Side-chain replacements in an antibody against the RIM2 C2 domain

An exposed tryptophan sits on a beta sheet in the C2 domain of human regulating synaptic membrane exocytosis protein 2 (RIM2), in a site that mixes hydrophobic patches with highly charged loops. The binder is an antibody Fv.

Target: LSGQLSIKLWFDKVGHQLIVTILGAKDLPSREDGRPRNPYVKIYFLPDRSDKNKRRTKTVKKTLEPKWNQTFIYSPVHRREFRERMLEITLWDQARVREEESEFLGEILIELETALLDDEPHWY

Starting Fv: VH: EVQLVQSGAEVKKPGESLKISCKGSGYDFNKGYFAWVRQMPGKGLEWMGMIFPRYSLARYSPSFQGQVTISADKSITTAYLQWSSLKASDTAMYYCARERQPYESYLAYWGQGTLVTVSS VL: DIVMTQTPLSSPVTLGQPASISCRSSQSLQDSDGENELSWLQQRPGQPPRLLIYKANKRASGVPDRFSGSGAGTDFTLKISRVEAEDVGVYYCMQGVNTPYTFGGGTKVEIK

Structure prediction before any mutation:
């Protein structure tokens, strides 16, 4: 990933919830033709790749510095499973036409065991 | 070019252990997942499970949970399917496959298959 | 688990004539992005499966344009506009929406 992604993470152990906020991105490269991107973010809570565990931000059009400010919740999540779970957070450029595929821009992998669960913005 | 090369055919007896392999090349082994697919003689395809090699995280179909072990060795870009004690009903063709592009669920690249025969 | 039902089980076809294969799922295959996570695989005799169609209607690289996919939700179709001798084999649909991923029972295409 050429750019950076701003993320907040928090674990509510009383409520058994993992709370993920995707704030924005910066320093994204333009497309090869010089046009700006249509960025969006996907989240999977591995190892489950089922659609029910997928989260996706809205697409922000024509920008290299998107701001989403979207919060997602995974529940239930227990502290004892942190060693076996990871957040797979991927950044995409949404295709302008149906026949074209969205372009993969990069990934952020966060192991829960070592994650910064302080509910503060961090750049990745 | 993406290639998945599987280990050769195996003839085993019930109760023996077995570990078959799938070596990938032509792409970043640590991106995406591998799947193992069983095809019993004369039957259709069955998804056994998947592994994300970068994280060493595997997920199994309920029908195969506890029956096999899926693992990977990143240093040699190889995924494995392993039995601790084979049964005659394990006789089948086993394929490894991977997604068309990272982070997709479509199995675009397939190994040539490993025939496992378990008989007395 | 999502159950995938294919019809027909066998499709004998005269060379040059069309073939049509149906796949029906027990649950919608449309994911939260609006994409239909349905693929079609071809397995020629003695060979591993080969991806033909992904996302219900997109042809994989190197697949002839006589193969087309259509459908949405729970009902999907693979069409071969003019069957050739090399198209003999078993065709499977597969869903990639929720684990465990599942396949249809297969449809054997053969020349009569």

Every structure here is predicted, and every effect comes from a model's assessment of the interface, not from measurement. Numbering is sequential along each chain; H: and L: mark the binder's heavy and light chains, and target residues have no prefix.

Initially, CDR-H2 covers Leu46, Met86 and Leu109, CDR-H3 reaches Trp92 and Phe104, and the light chain holds the loop around Asp51. Each mutant is made from the template, the best design so far.

H:Tyr33Phe removes a hydroxyl from a CDR-H1 residue with no stable target contact. Predicted binding is stronger, and this becomes the template. The phenylalanine has no stable partner either, so direct contacts do not explain the gain.

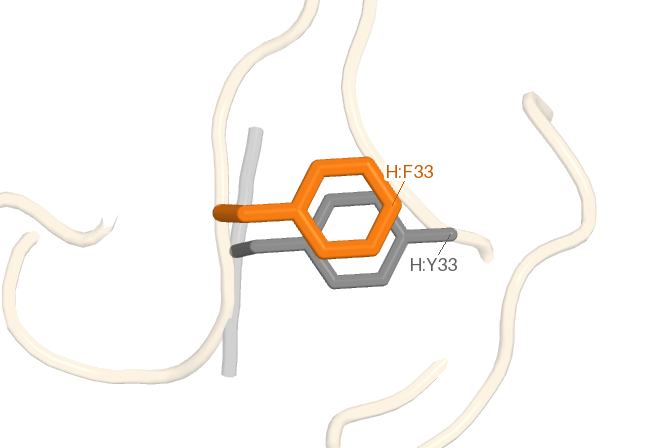
H:Tyr33Phe, with the old side chain gray and the new one orange; target residues, blue in other close-ups, are too distant to be drawn. In every panel, a dashed line is a polar contact in that particular model; the text follows the consensus of the predictions, so the two can differ.

H:Phe52Leu + H:Pro102Tyr changes a CDR-H2 ring lying against Leu46, Pro47 and Arg49, and a CDR-H3 proline with no regular partner. The mutant ranks worse. H:Tyr102 reaches Trp92 and Phe104, but H:Leu52 retains only Leu46. The smaller side chain may cover the patch poorly, though either replacement could be responsible.

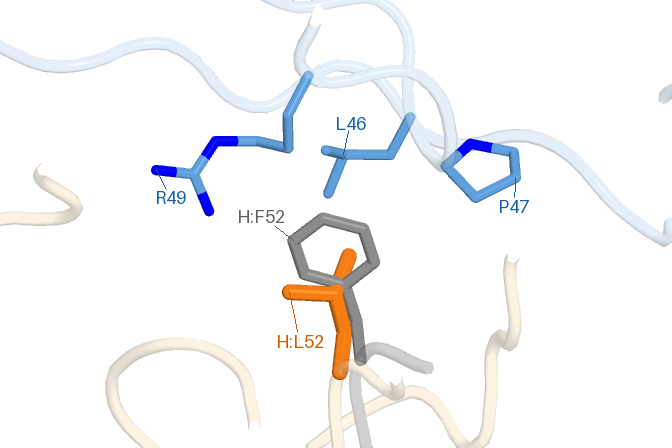
H:Phe52Leu beside target Leu46, Pro47 and Arg49.

In H:Phe29Ser + H:Pro102Tyr, neither original residue engages the target. The modelled interaction gets weaker. The new tyrosine meets Phe104, while the serine stays clear. A phenylalanine at this point in CDR-H1 often supports the loop from within, so its loss may matter, but the tyrosine is equally suspect.

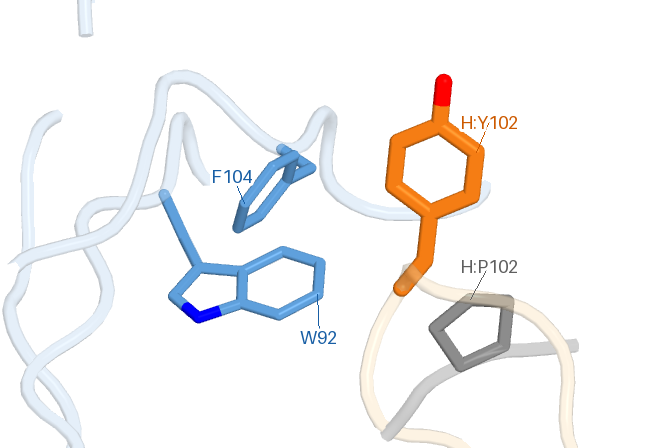
H:Pro102Tyr with target Trp92 and Phe104.

H:Phe29Ser + H:Pro102Tyr + H:Glu104Pro + L:Lys58Arg extends that pair to two more residues without lasting contacts. Predicted affinity is about level with the template, which stays. H:Pro104 rests against Tyr44 and Arg49, H:Tyr102 hydrogen-bonds to Glu107, and L:Arg58 bonds to the Arg98 backbone. Together, the two additions appear to offset the pair's cost, perhaps partly by reshaping CDR-H3.

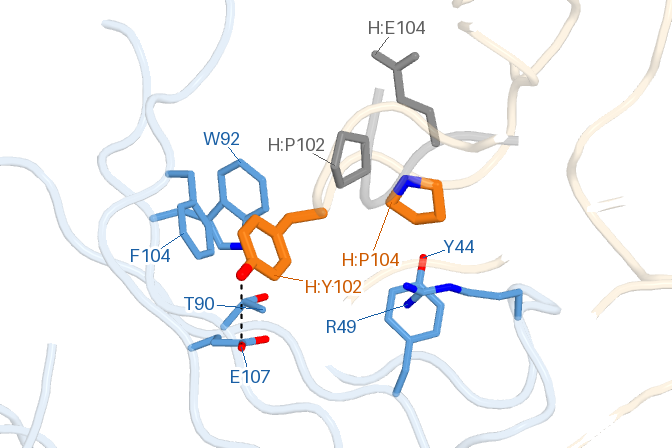
H:Pro102Tyr + H:Glu104Pro among target Tyr44, Arg49, Trp92, Phe104 and Glu107.

L:Asp33Glu lengthens a CDR-L1 acid that forms salt bridges with Lys42, Lys54 and Arg56. The ranking hardly moves, and the template is retained. Glutamate still pairs with Lys54 and Arg56, suggesting that these flexible basic side chains accommodate either length.

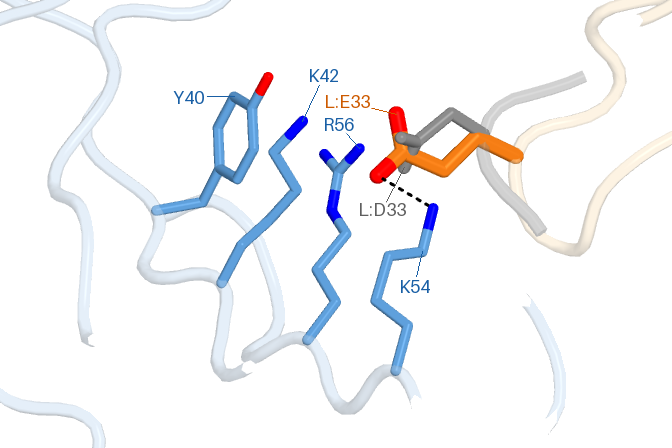
L:Asp33Glu facing target Lys42, Lys54 and Arg56.

H:Pro102Tyr + L:Glu35Tyr puts tyrosines at two positions with no steady hold on the target. Predicted affinity falls. H:Tyr102 contacts Phe104, while L:Tyr35 only grazes Glu100, Glu101 and Ser102. Every loss so far places H:Tyr102 beside H:Tyr103, hinting that the adjacent rings suit this loop poorly.

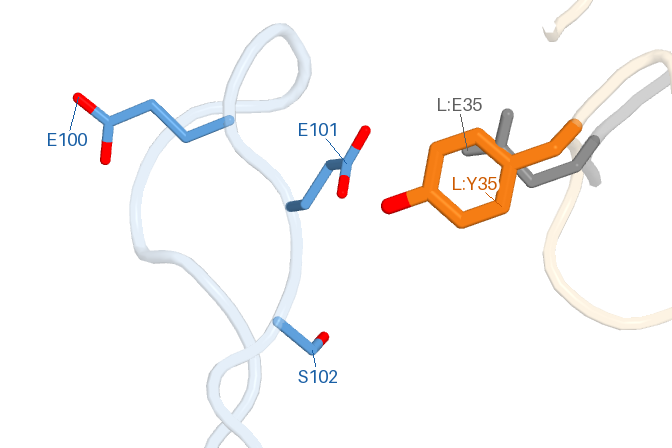
L:Glu35Tyr near target Glu100, Glu101 and Ser102.

H:Met50Gln + L:Gly34Trp replaces a methionine that brushes Arg49 and a CDR-L1 glycine with no stable contact. By the model, this mutant is far less likely to bind. It has no reliable placement on the target, so there are no contacts to interpret. Tryptophan might distort the glycine's turn, or glutamine might disturb packing around CDR-H2.

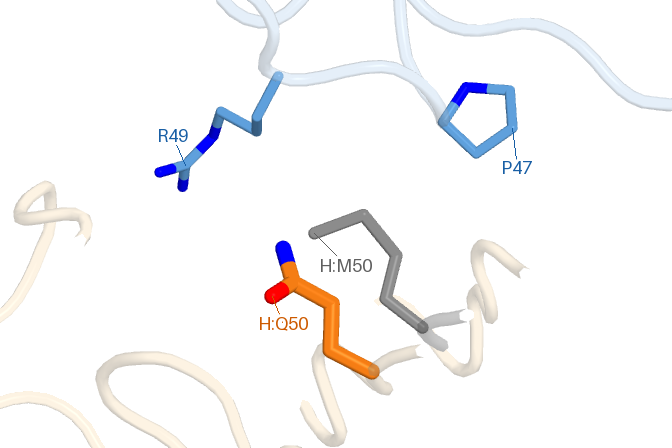
H:Met50Gln with target Pro47 and Arg49.

H:Lys31Asn + H:Pro102Tyr + H:Tyr103Gln + H:Glu104Pro mainly remodels CDR-H3. Of the old residues, only H:Tyr103 is engaged, lying across Glu88, Thr90, Trp92 and Phe104 and hydrogen-bonding to Glu107. The mutant ranks slightly better, and all four replacements enter the template. H:Tyr102 now covers Glu88, Thr90, Phe104 and Glu107, H:Pro104 meets Tyr44 and Arg49, and the new amides make only glancing contacts. The ring has effectively moved one position along, which may explain why H:Tyr102 is acceptable here, although no replacement can be credited alone.

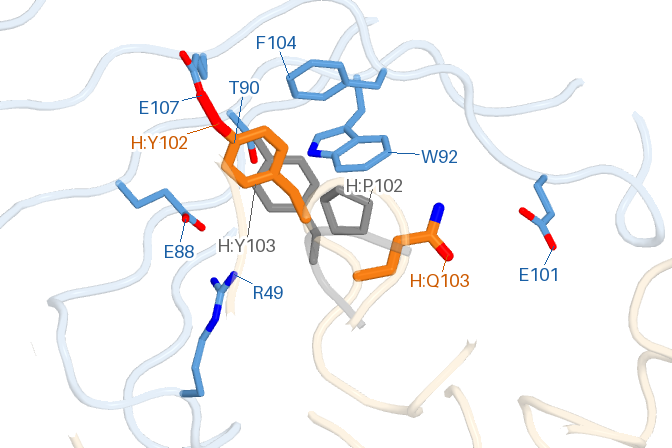
H:Pro102Tyr + H:Tyr103Gln over target Glu88, Thr90, Trp92, Phe104 and Glu107.

Next is H:Tyr55Leu + H:Ala58Val + L:Lys58Gln + L:Thr99Ser. The tyrosine leans on Met86 and Glu111, and the threonine hydrogen-bonds to Ser50; the alanine just reaches Pro47, and the lysine skims Arg98 and Glu99. Predicted binding is weaker. H:Leu55 sits only loosely near Met86, and L:Ser99 holds Ser50 through its backbone alone. Lost ring packing and a lost side-chain hydrogen bond are both plausible causes.

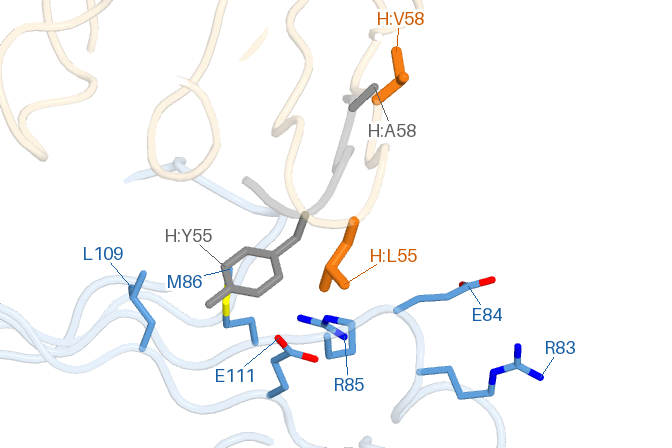
H:Tyr55Leu + H:Ala58Val with target Glu84, Met86, Leu109 and Glu111.

H:Leu57Arg + H:Glu99Asp alters a leucine resting on Glu84 and Met86, and a glutamate salt-bridged to Arg49. The modelled interaction weakens. H:Arg57 keeps Met86 and pairs with Glu111, but H:Asp99 loses Arg49, and H:Phe33 loses the contacts it now has in the template with Leu46 and Arg49. Aspartate may be too short, though the arginine could also contribute.

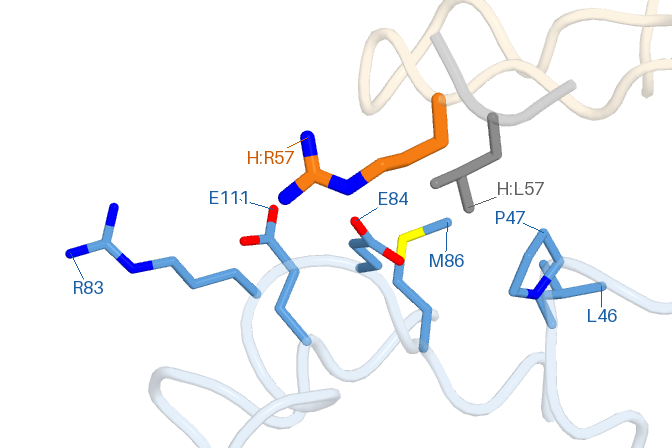
H:Leu57Arg near target Glu84, Met86 and Glu111.

H:Tyr55Phe + H:Tyr102Met changes the ring on Met86 and Glu111 and the ring spanning Glu88, Thr90, Phe104 and Glu107. This pair ranks worse. Phenylalanine keeps the same partners, whereas methionine gains Trp92 but gives up Thr90 and Glu107. That points tentatively to a need for a broad ring with a polar tip on this partly acidic surface.

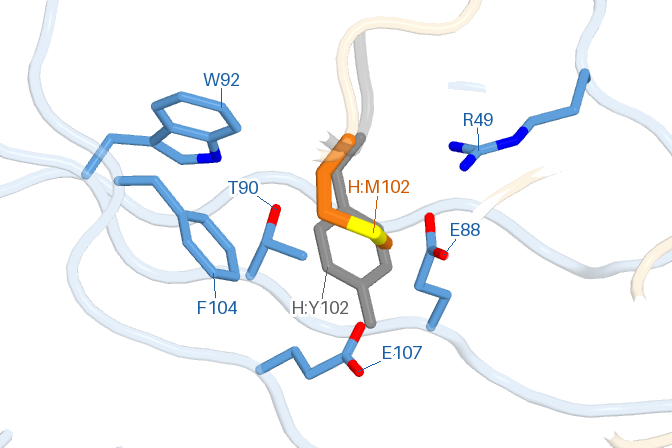
H:Tyr102Met over target Glu88, Thr90, Trp92, Phe104 and Glu107.

H:Asn31Ser shortens a residue in slight contact with Glu107 and Leu109. Predicted binding is essentially unchanged, and asparagine stays. Serine has no consistent partner, so this position seems peripheral.

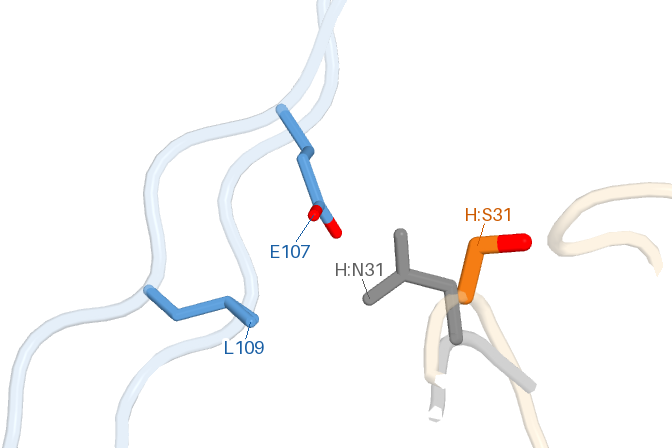
H:Asn31Ser beside target Glu107 and Leu109.

L:Asp33Glu returns on the current template, where the aspartate pairs with Lys54 and Arg56. The mutant ranks about the same and is not kept. The salt bridges persist, again suggesting that charge matters more than reach.

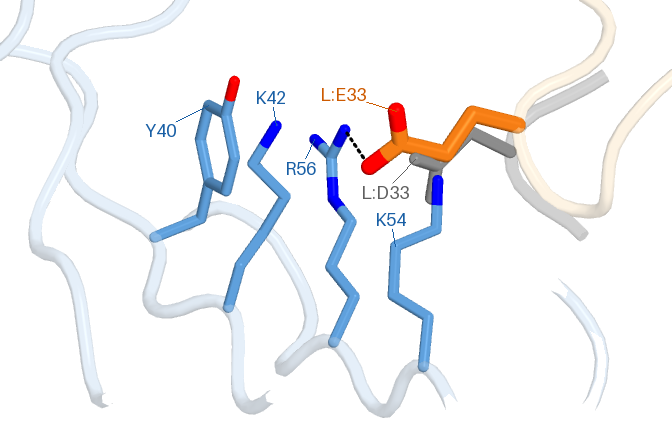
L:Asp33Glu with target Tyr40, Lys42, Lys54 and Arg56.

H:Asn31Ser + H:Phe33Val + H:Tyr102His + L:Thr99Tyr alters the peripheral asparagine, the phenylalanine against Leu46, Pro47 and Arg49, the tyrosine on the sheet, and the threonine bonded to Ser50. Predicted affinity falls sharply, and the model settles on no trustworthy complex. Since H:Asn31Ser alone is neutral, the likelier causes are the two smaller heavy-chain side chains or crowding at Ser50.

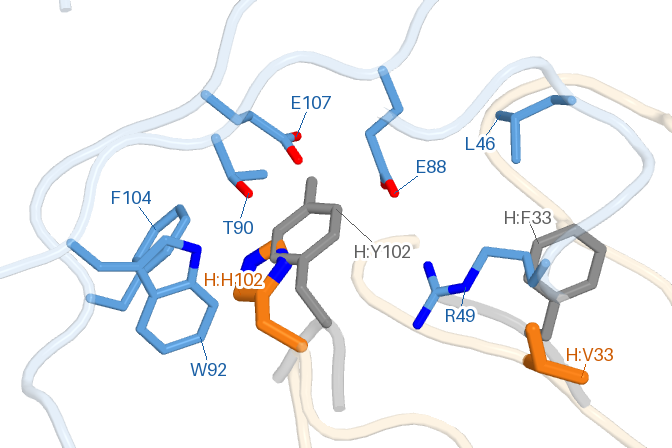
H:Phe33Val + H:Tyr102His with target Leu46, Arg49, Glu88, Phe104 and Glu107.

L:Lys58Arg + L:Asn98Asp replaces the CDR-L2 lysine skimming Arg98 and Glu99, and a CDR-L3 asparagine that touches Ser50 and bonds to the Asp51 backbone. The modelled interaction gets slightly stronger, and both are carried forward. L:Asp98 hydrogen-bonds to Ser50, while L:Arg58 only brushes Arg98 and Glu101. A carboxylate is a good acceptor for serine, which may help, but the two effects cannot be separated.

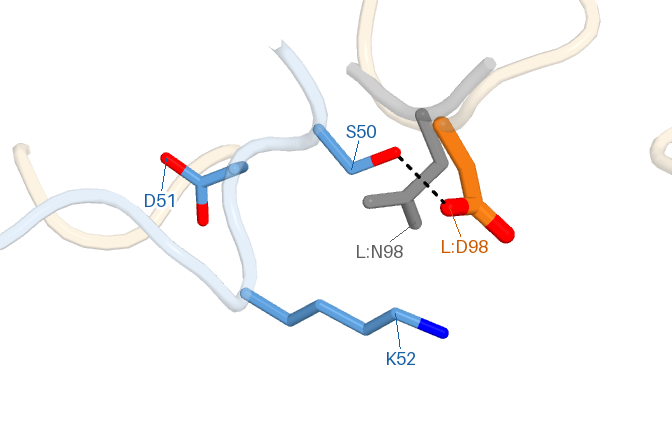
L:Asn98Asp beside target Ser50, Asp51 and Lys52.

H:Gln101Pro + H:Tyr102Arg + L:Asp33Glu + L:Thr99Ser changes a glutamine touching Phe104, the tyrosine on the sheet, the acid at Lys54 and Arg56, and the threonine at Ser50. The mutant is less likely to bind, by the model. H:Arg102 pairs with Glu107 and touches Trp92 and Phe104, but leaves Glu88 and Thr90. The proline loses Phe104, the serine scarcely reaches Ser50, and H:Phe33 disengages. The new salt bridge apparently cannot repay these losses.

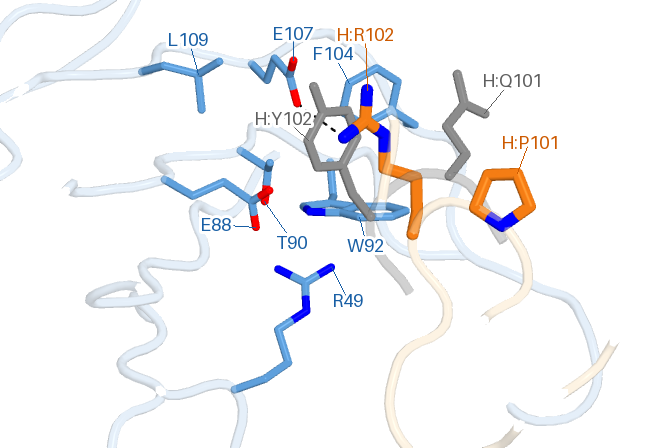
H:Gln101Pro + H:Tyr102Arg among target Glu88, Thr90, Trp92, Phe104 and Glu107.

L:Asp33Glu is then made alone on this template, whose aspartate still bridges to Lys54 and Arg56. Predicted affinity holds steady, and the template stands. Glutamate preserves that pairing, so it probably did not cause the preceding loss.

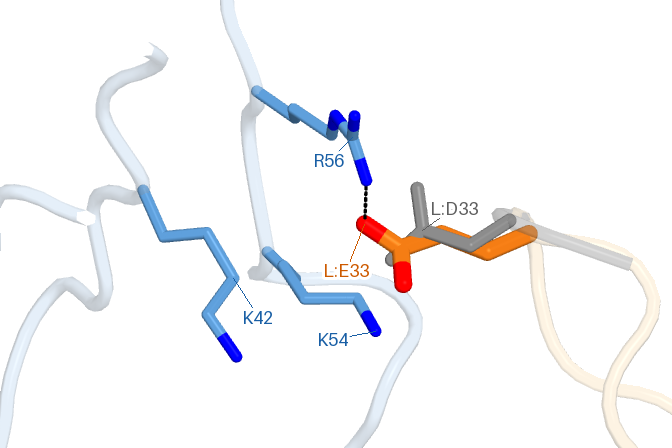
L:Asp33Glu near target Lys42, Lys54 and Arg56.

L:Ser32Lys replaces a serine that hydrogen-bonds to Asp51 through both backbone and hydroxyl. Predicted binding is probably weaker. Lysine keeps the backbone bond and reaches the main chain of Asp51, Lys52 and Lys54, but brings its charge close to Arg55. Repulsion and the missing hydroxyl may outweigh the added contacts.

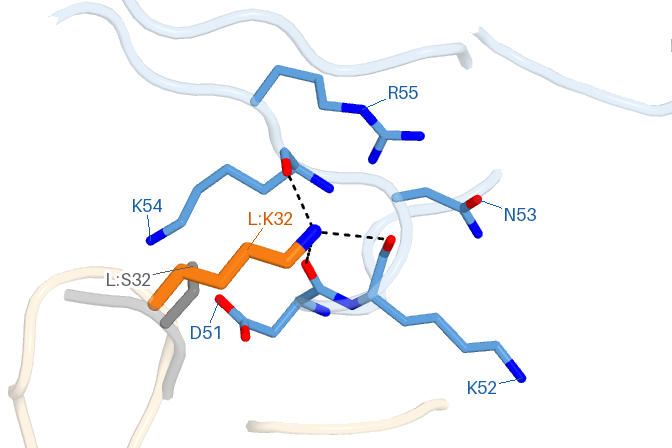
L:Ser32Lys beside target Asp51, Lys52, Lys54 and Arg55.

L:Asp33Glu + L:Glu35Tyr changes the acid paired with Lys54 and Arg56 and a nearby glutamate with no stable partner. Predicted affinity rises, and the mutant becomes the template. L:Glu33 keeps the salt bridges, L:Tyr35 lies against Arg98, and the backbones of L:Glu33 and L:Gly34 hydrogen-bond to that arginine, whose own backbone bonds to L:Arg58. Because L:Asp33Glu alone is neutral, the tyrosine probably drives the gain, possibly with the glutamate's help. An aromatic face suits arginine, and the earlier mutant carrying L:Tyr35 lacked this contact.

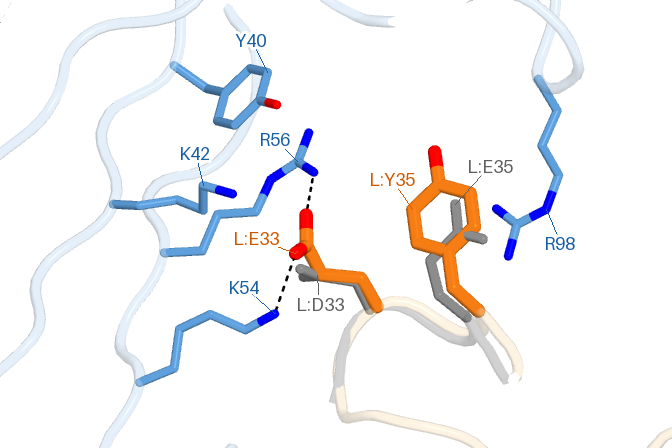
L:Asp33Glu + L:Glu35Tyr with target Lys54, Arg56 and Arg98.

This is the best design overall. It ranks far better than the start, with moderate confidence in its predicted interface, and carries H:Lys31Asn + H:Tyr33Phe + H:Pro102Tyr + H:Tyr103Gln + H:Glu104Pro + L:Asp33Glu + L:Glu35Tyr + L:Lys58Arg + L:Asn98Asp.

Final Fv: VH: EVQLVQSGAEVKKPGESLKISCKGSGYDFNNGFFAWVRQMPGKGLEWMGMIFPRYSLARYSPSFQGQVTISADKSITTAYLQWSSLKASDTAMYYCARERQYQPSYLAYWGQGTLVTVSS VL: DIVMTQTPLSSPVTLGQPASISCRSSQSLQDSEGYNELSWLQQRPGQPPRLLIYKANRRASGVPDRFSGSGAGTDFTLKISRVEAEDVGVYYCMQGVDTPYTFGGGTKVEIK

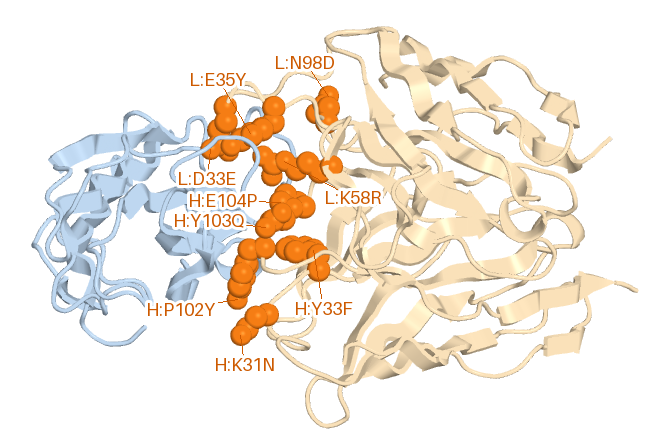
The final complex, with the target pale blue, the binder pale orange and side chains that differ from the start as orange spheres.

On the heavy chain, the predictions favor broad aromatic and hydrophobic coverage: H:Phe33, H:Phe52, H:Tyr55 and H:Leu57 over the patch formed by Leu46, Met86 and Leu109, and a single CDR-H3 tyrosine, here H:Tyr102, across Thr90 and Phe104. Arg49 is flanked by H:Met50 and H:Pro104, with H:Glu99 long enough to meet its charge. On the light chain, they favor small hydrogen-bonding residues at Ser50 and Asp51 (L:Ser32, L:Asp98 and L:Thr99), either L:Asp33 or L:Glu33 facing Lys54 and Arg56, and L:Tyr35 against Arg98.

The predictions disfavor shrinking the contacting rings, adding bulk at L:Gly34 or L:Thr99, and probably placing a positive charge near Arg55. Most of these cautions come from combined replacements, so they apply less certainly to any single position.